Biochemist: The target is a DUF2948 domain-containing protein from Alphaproteobacteria: MVNKIKNKKINDNNYFPLKLRAEDDKDLEVLSECLFESVCLEREMKFLKEEKTFLMCFDRFTWEISGLSSEKLLQVQCILQVDYVNSVLADGLFKSNVNPLYSLISIAYSEKYLIFSFDRGAALTLEISKLRLFIEDIGNPIWPATVPSRKKGISI

The starting minibinder is: MRRLAILFPAYFEGFSDEELIELMESMLEHMEEVFGETQAERLKRLEELFEKAKTSPNIREKFEEFLEEYYDLSHILFERYIEERRRKR

Where do they meet?

Structural biologist: Binder helix 3 lies across the target's strands, with Phe78 against target Leu55, Cys57 and Ile79. Helix 1 and the N-terminal loop touch neighbouring target loops. All structures and outcomes here are computed, not measured.

Biochemist: What does Y11V+E79R+R85E do?

Structural biologist: Predicted affinity is much lower, and no reliable pose emerges. In the loop, Tyr11 loses the ring that meets target Thr146 and Val147. On helix 3, the charge reversals could turn Arg85's salt bridge with target Glu51 into repulsion and set Arg79 against target Lys46. The starting design remains the template.

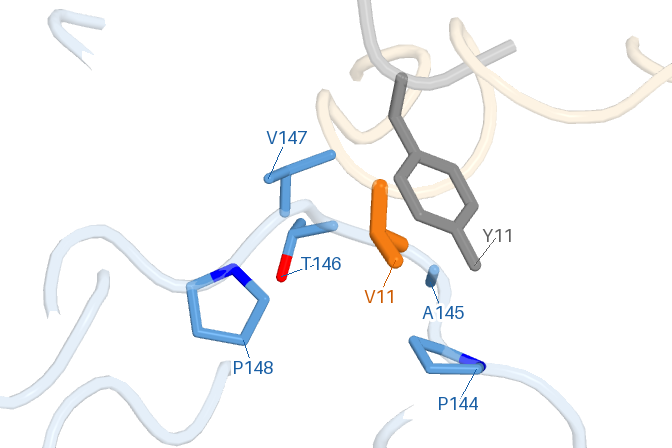
Y11V near target Thr146 and Val147, overlaid on the earlier pose, with the old side chain gray, the new orange and target residues blue. Throughout, dashed lines are the polar contacts of just the one model drawn; the description keeps to bonds found in a majority of the models.

Biochemist: And S26L+Y81D?

Structural biologist: The modelled interaction gets weaker, with an uncertain pose. Ser26 on helix 1 only grazes the target, but Tyr81 on helix 3 covers target Ile79 and Ile138, a greasy surface that probably suits aspartate poorly.

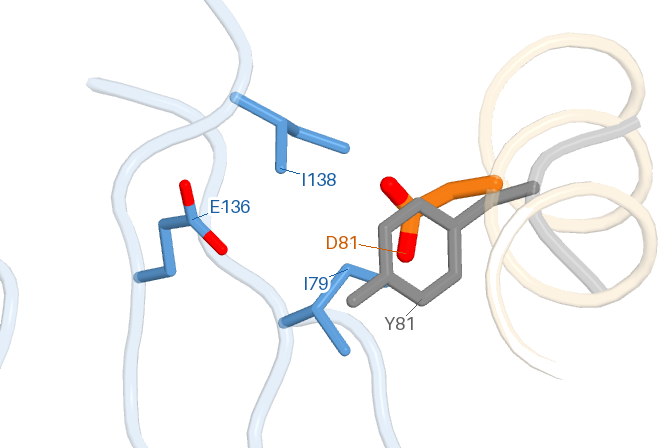
Y81D with target Ile79, Glu136 and Ile138.

Biochemist: What about I6L+L7F+F12A, all in the N-terminal loop?

Structural biologist: Predicted affinity is essentially unchanged, so the template stays. Phe7 rests on target Leu101 as leucine does, one hydrophobic group for another, while positions 6 and 12 remain marginal.

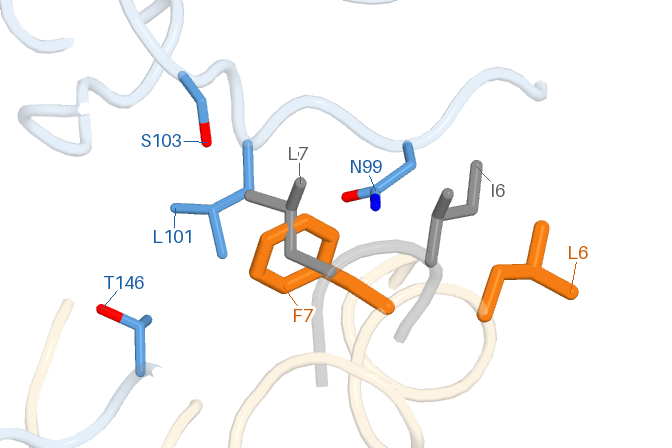
L7F and I6L near target Asn99 and Leu101, with the old binder overlaid on the new pose.

Biochemist: How does E22Q+I82Q fare?

Structural biologist: Predicted affinity decreases, and the binder has no dependable placement. Glu22 on helix 1 has no lasting contact. Ile82 on helix 3 sits against target Lys46 and Leu55, where polar glutamine may fit less well.

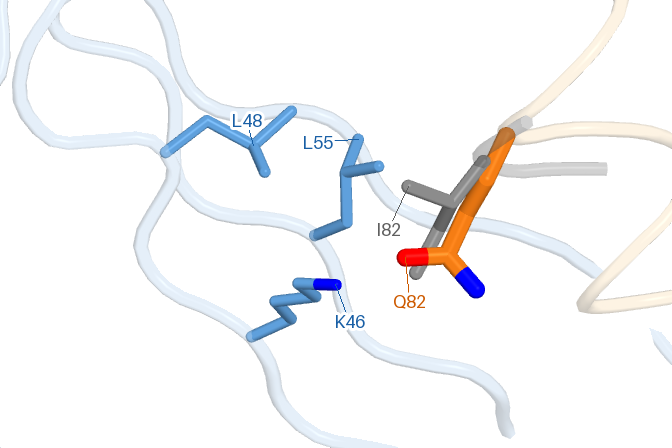
I82Q with target Lys46, Leu48 and Leu55.

Biochemist: What happens with R3T+F15Y?

Structural biologist: Predicted affinity is higher, making this the template. Both are loop positions: Thr3 gives up a faint touch on target Pro100, and Tyr15 reaches target Ala145, which phenylalanine does not. The binder also shifts, bringing Ile6 onto target Pro100 and Tyr11 onto target Val39, so the gain may be spread out.

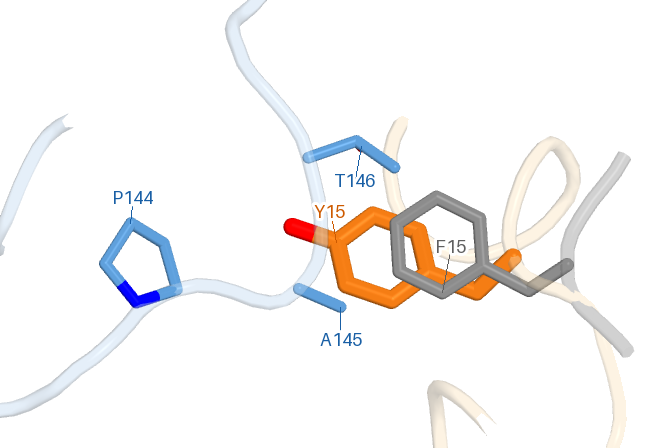
F15Y near target Pro144, Ala145 and Thr146, with the old binder overlaid on the new pose.

Biochemist: And H30Y+H75Y+R85H+R86F?

Structural biologist: The modelled interaction gets stronger, and all four carry forward. At the end of helix 3, Phe86 covers target Leu48, Thr53 and Leu55, a plausible hydrophobic gain over an arginine that hardly engages. Tyr30 on helix 1 adds packing to its hydrogen bond with target Gln77. Tyr75 stays against target Arg43, His85 loses arginine's bond to target Gln81, and Glu79 gains a salt bridge with target Lys46. No replacement can be credited alone.

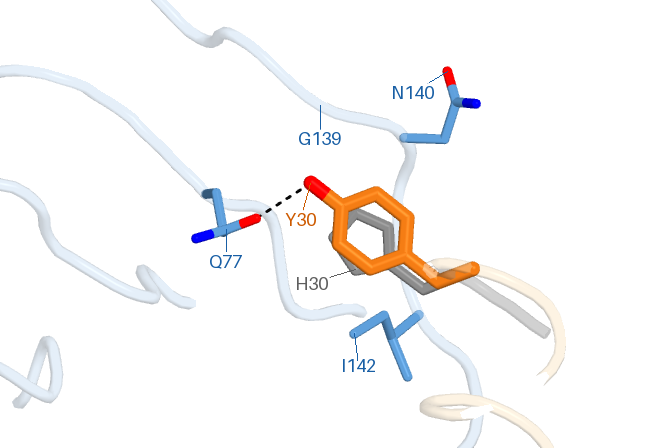
H30Y with target Gln77, Gly139, Asn140 and Ile142.

Biochemist: What comes of L7Y+E22K?

Structural biologist: Predicted affinity is lower. Leu7 now lies against target Asn99, whereas tyrosine merely brushes target Ser103, Asp119 and Thr146. Lys22 makes no stable contact. The binder moves, and Tyr71 loses its hydrogen bond to target Asp59. The template is unchanged.

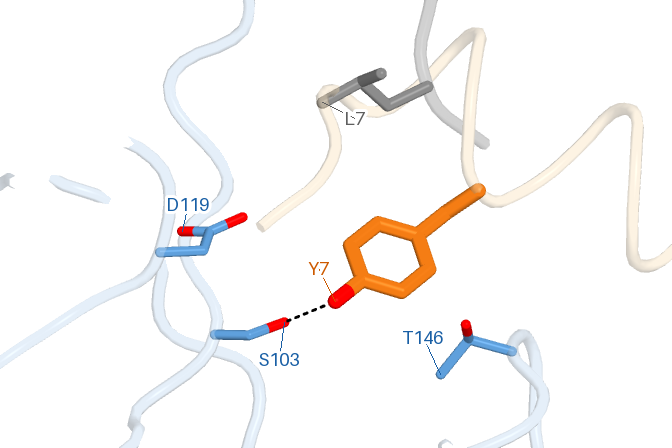
L7Y near target Ser103, Asp119 and Thr146, with the old binder overlaid on the new pose.

Biochemist: And Y15T+F86L?

Structural biologist: Predicted affinity decreases. Thr15 loses only a faint contact, but Leu86 leaves the target's Leu48 and Leu55 patch for Glu51, suggesting the larger ring fits that patch better. The pose shifts, breaking Glu79's salt bridge.

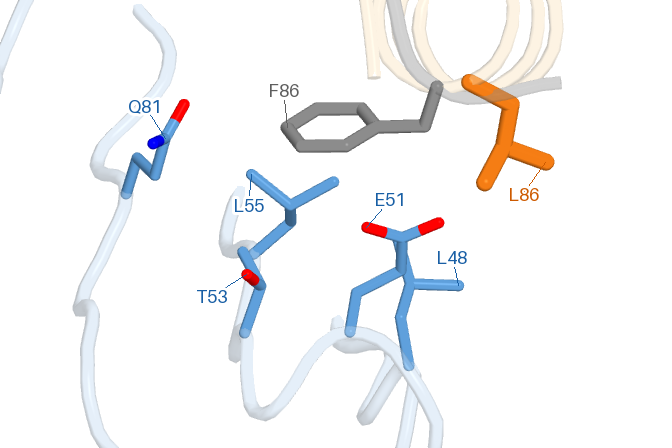
F86L with target Leu48, Glu51, Thr53 and Leu55.

Biochemist: What about L7Y+Y11S+E19T?

Structural biologist: The modelled interaction gets much stronger, giving a new template. In a shifted pose, Tyr7 settles against target Asp59, Gln75, Val76, Gln77 and Ile142 and hydrogen-bonds to target Asn140's backbone. The backbone of Phe8 bonds to target Asp59 and Gln75, and that of Ala10 to target Asn99. Ser11 releases target Val39, Thr19 on helix 1 makes no steady contact, and Tyr30 leaves target Gln77. Since L7Y also appears in round 7, its effect seems to depend on its partners; perhaps shrinking residue 11 lets the loop rearrange.

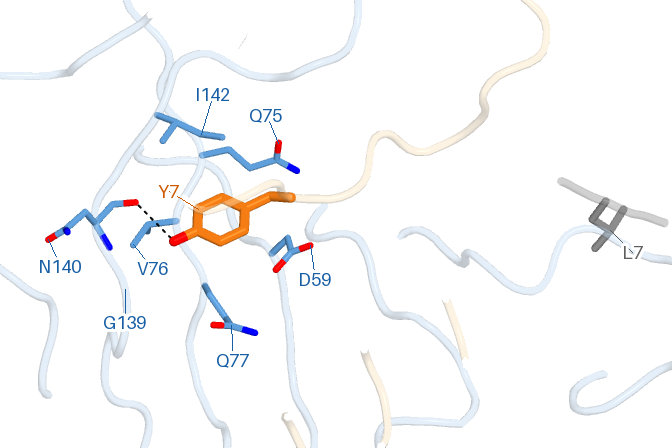
L7Y with target Asp59, Gln75, Gln77, Asn140 and Ile142, with the old binder overlaid on the new pose.

Biochemist: How does S26Q+Y81N fare?

Structural biologist: Predicted affinity increases, and both replacements join the template. Residue 26 stays clear of the target. Asn81 keeps target Ile138 but yields target Ile79 to His85, which also hydrogen-bonds to target Gln81. Phe78 loses some packing, so the contacts explain the gain only partly. Position 81 evidently needs no ring here, and round 2's trouble may lie in aspartate's charge or in Leu26.

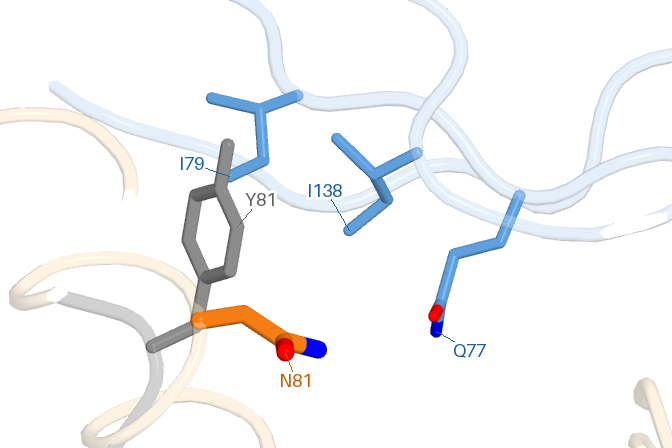
Y81N with target Gln77, Ile79 and Ile138.

Biochemist: And Y7E+Q26F+R89M?

Structural biologist: Predicted affinity decreases sharply. Glu7 retains none of tyrosine's contacts, perhaps repelled by target Asp59, and Phe8's backbone bonds vanish as the binder moves. At the C-terminus, Met89 cannot reproduce arginine's hydrogen bond to target Gln81. Phe26 does reach target Ile142, without making up the loss.

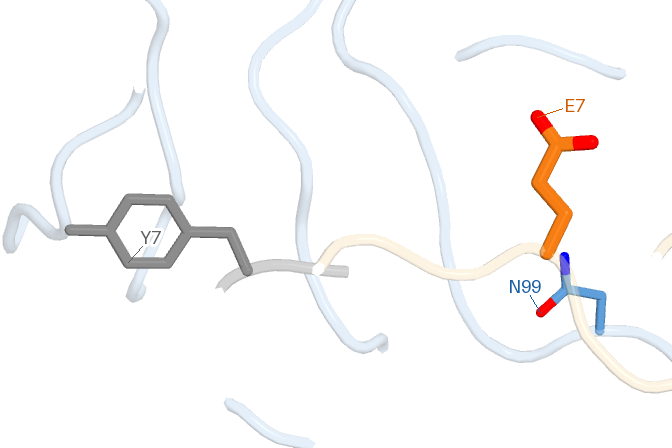
Y7E near target Asn99, with the old binder overlaid on the new pose.

Biochemist: What does M1Q+Q26I+S74R+R89T do?

Structural biologist: The modelled interaction gets far weaker. On helix 3, Arg74 replaces serine's hydrogen bond to target Glu44 with salt bridges to target Glu44 and Asp59. That looks attractive, but Tyr75 loses its packing on target Glu44, possibly through crowding, and Thr89 drops the bond to target Gln81. Positions 1 and 26 stay out of contact.

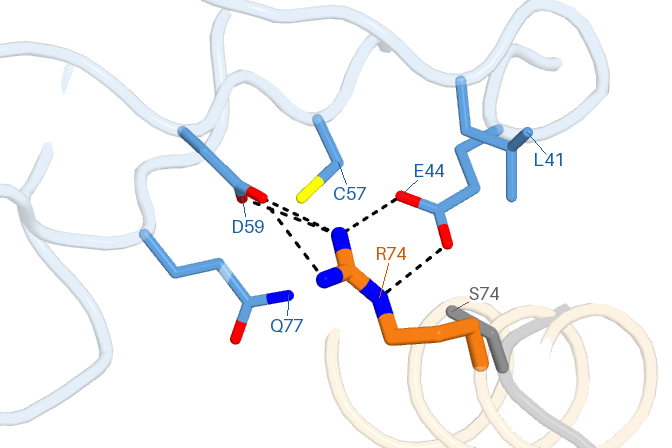
S74R with target Leu41, Glu44, Cys57 and Asp59.

Biochemist: And Y7F+A10L+Y71V+R89Y?

Structural biologist: Predicted affinity is far lower, with no trustworthy pose. Phe7 lacks tyrosine's hydrogen-bonding hydroxyl, Leu10 adds bulk where the loop bonds to target Asn99, and Arg89 is lost. On helix 3, valine is probably too short to replace Tyr71 against target Leu41, Arg43 and Pro100. Any of these could contribute.

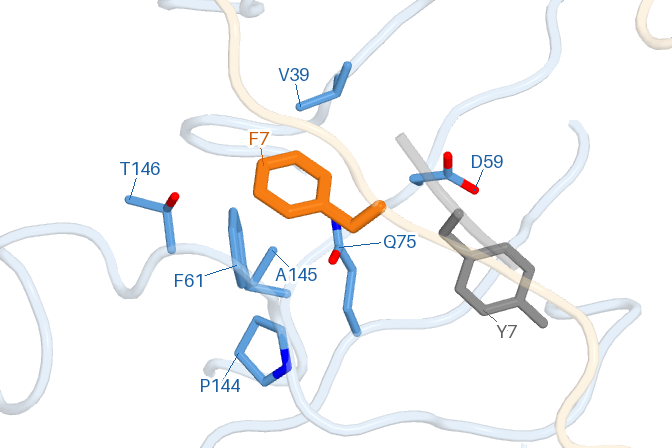
Y7F with target Val39, Asp59, Phe61 and Gln75.

Biochemist: What about F8W+I82F?

Structural biologist: Predicted affinity decreases greatly, and the placement becomes uncertain. Phe8 fits against target Leu41 and Leu101, and Ile82 against target Lys46 and Leu55. Both replacements are larger, so either may overfill its space.

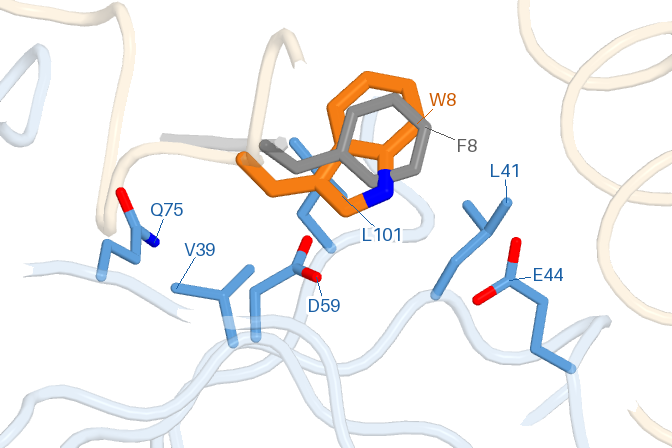
F8W with target Leu41, Asp59, Gln75 and Leu101.

Biochemist: And T3F+A5E+Y7M+N81Q?

Structural biologist: The modelled interaction gets weaker. Met7 keeps tyrosine's packing but not its bond to target Asn140's backbone, which Glu5 in the same loop picks up. Gln81 on the binder adds a hydrogen bond to target Gln77, and Phe3 stays out of contact. However, Phe8 loses its backbone bond to target Gln75 and His85 its bond to target Gln81, which may outweigh the additions.

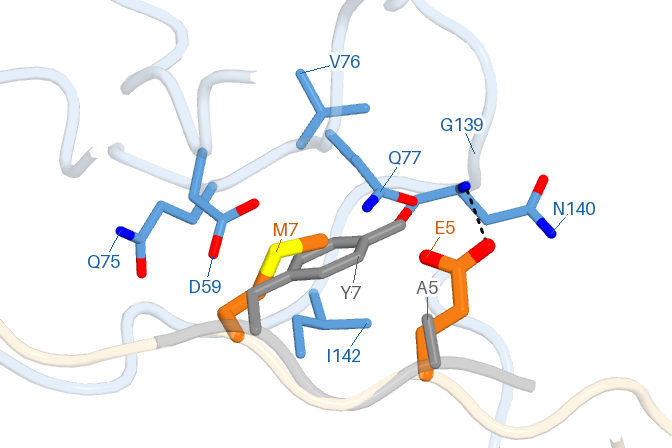
Y7M and A5E with target Asp59, Gln75, Gln77 and Asn140.

Biochemist: Which design comes out best?

Structural biologist: The round 10 template, with a confidently modelled interface and much higher predicted affinity than the start: MRTLAIYFPASFEGYSDETLIELMEQMLEYMEEVFGETQAERLKRLEELFEKAKTSPNIREKFEEFLEEYYDLSYILFERNIEEHFRKR

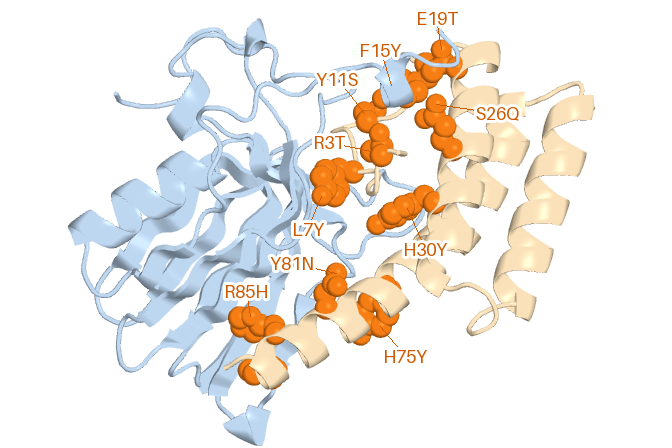
The final complex, with the target pale blue, the binder pale orange and side chains that differ from the start as orange spheres.

Biochemist: So what does this target want?

Structural biologist: The predictions favor two anchoring regions. In the binder's loop, Tyr7 combines packing with a hydrogen bond, alongside a small residue at 11. Phe8 and Phe12 cover target Leu101, while the backbone at 8 and 10 supplies further hydrogen bonds.

On helix 3, they favor aromatics at 71, 75, 78 and 86 and isoleucine at 82, over the target surface running from Leu41 to Cys57. Acidic residues at 68, 72 and 79 pair with target Arg43 and Lys46. Small, neutral polar residues suit 74 and 81, while His85 and Arg89 bond to target Gln81.

They disfavor acids at 7, 81 and 85, extra bulk at 8, 74 and 82, a polar residue at 82, and smaller side chains at 71 and 86. Each of those changes comes with other replacements, so these cautions remain inferences.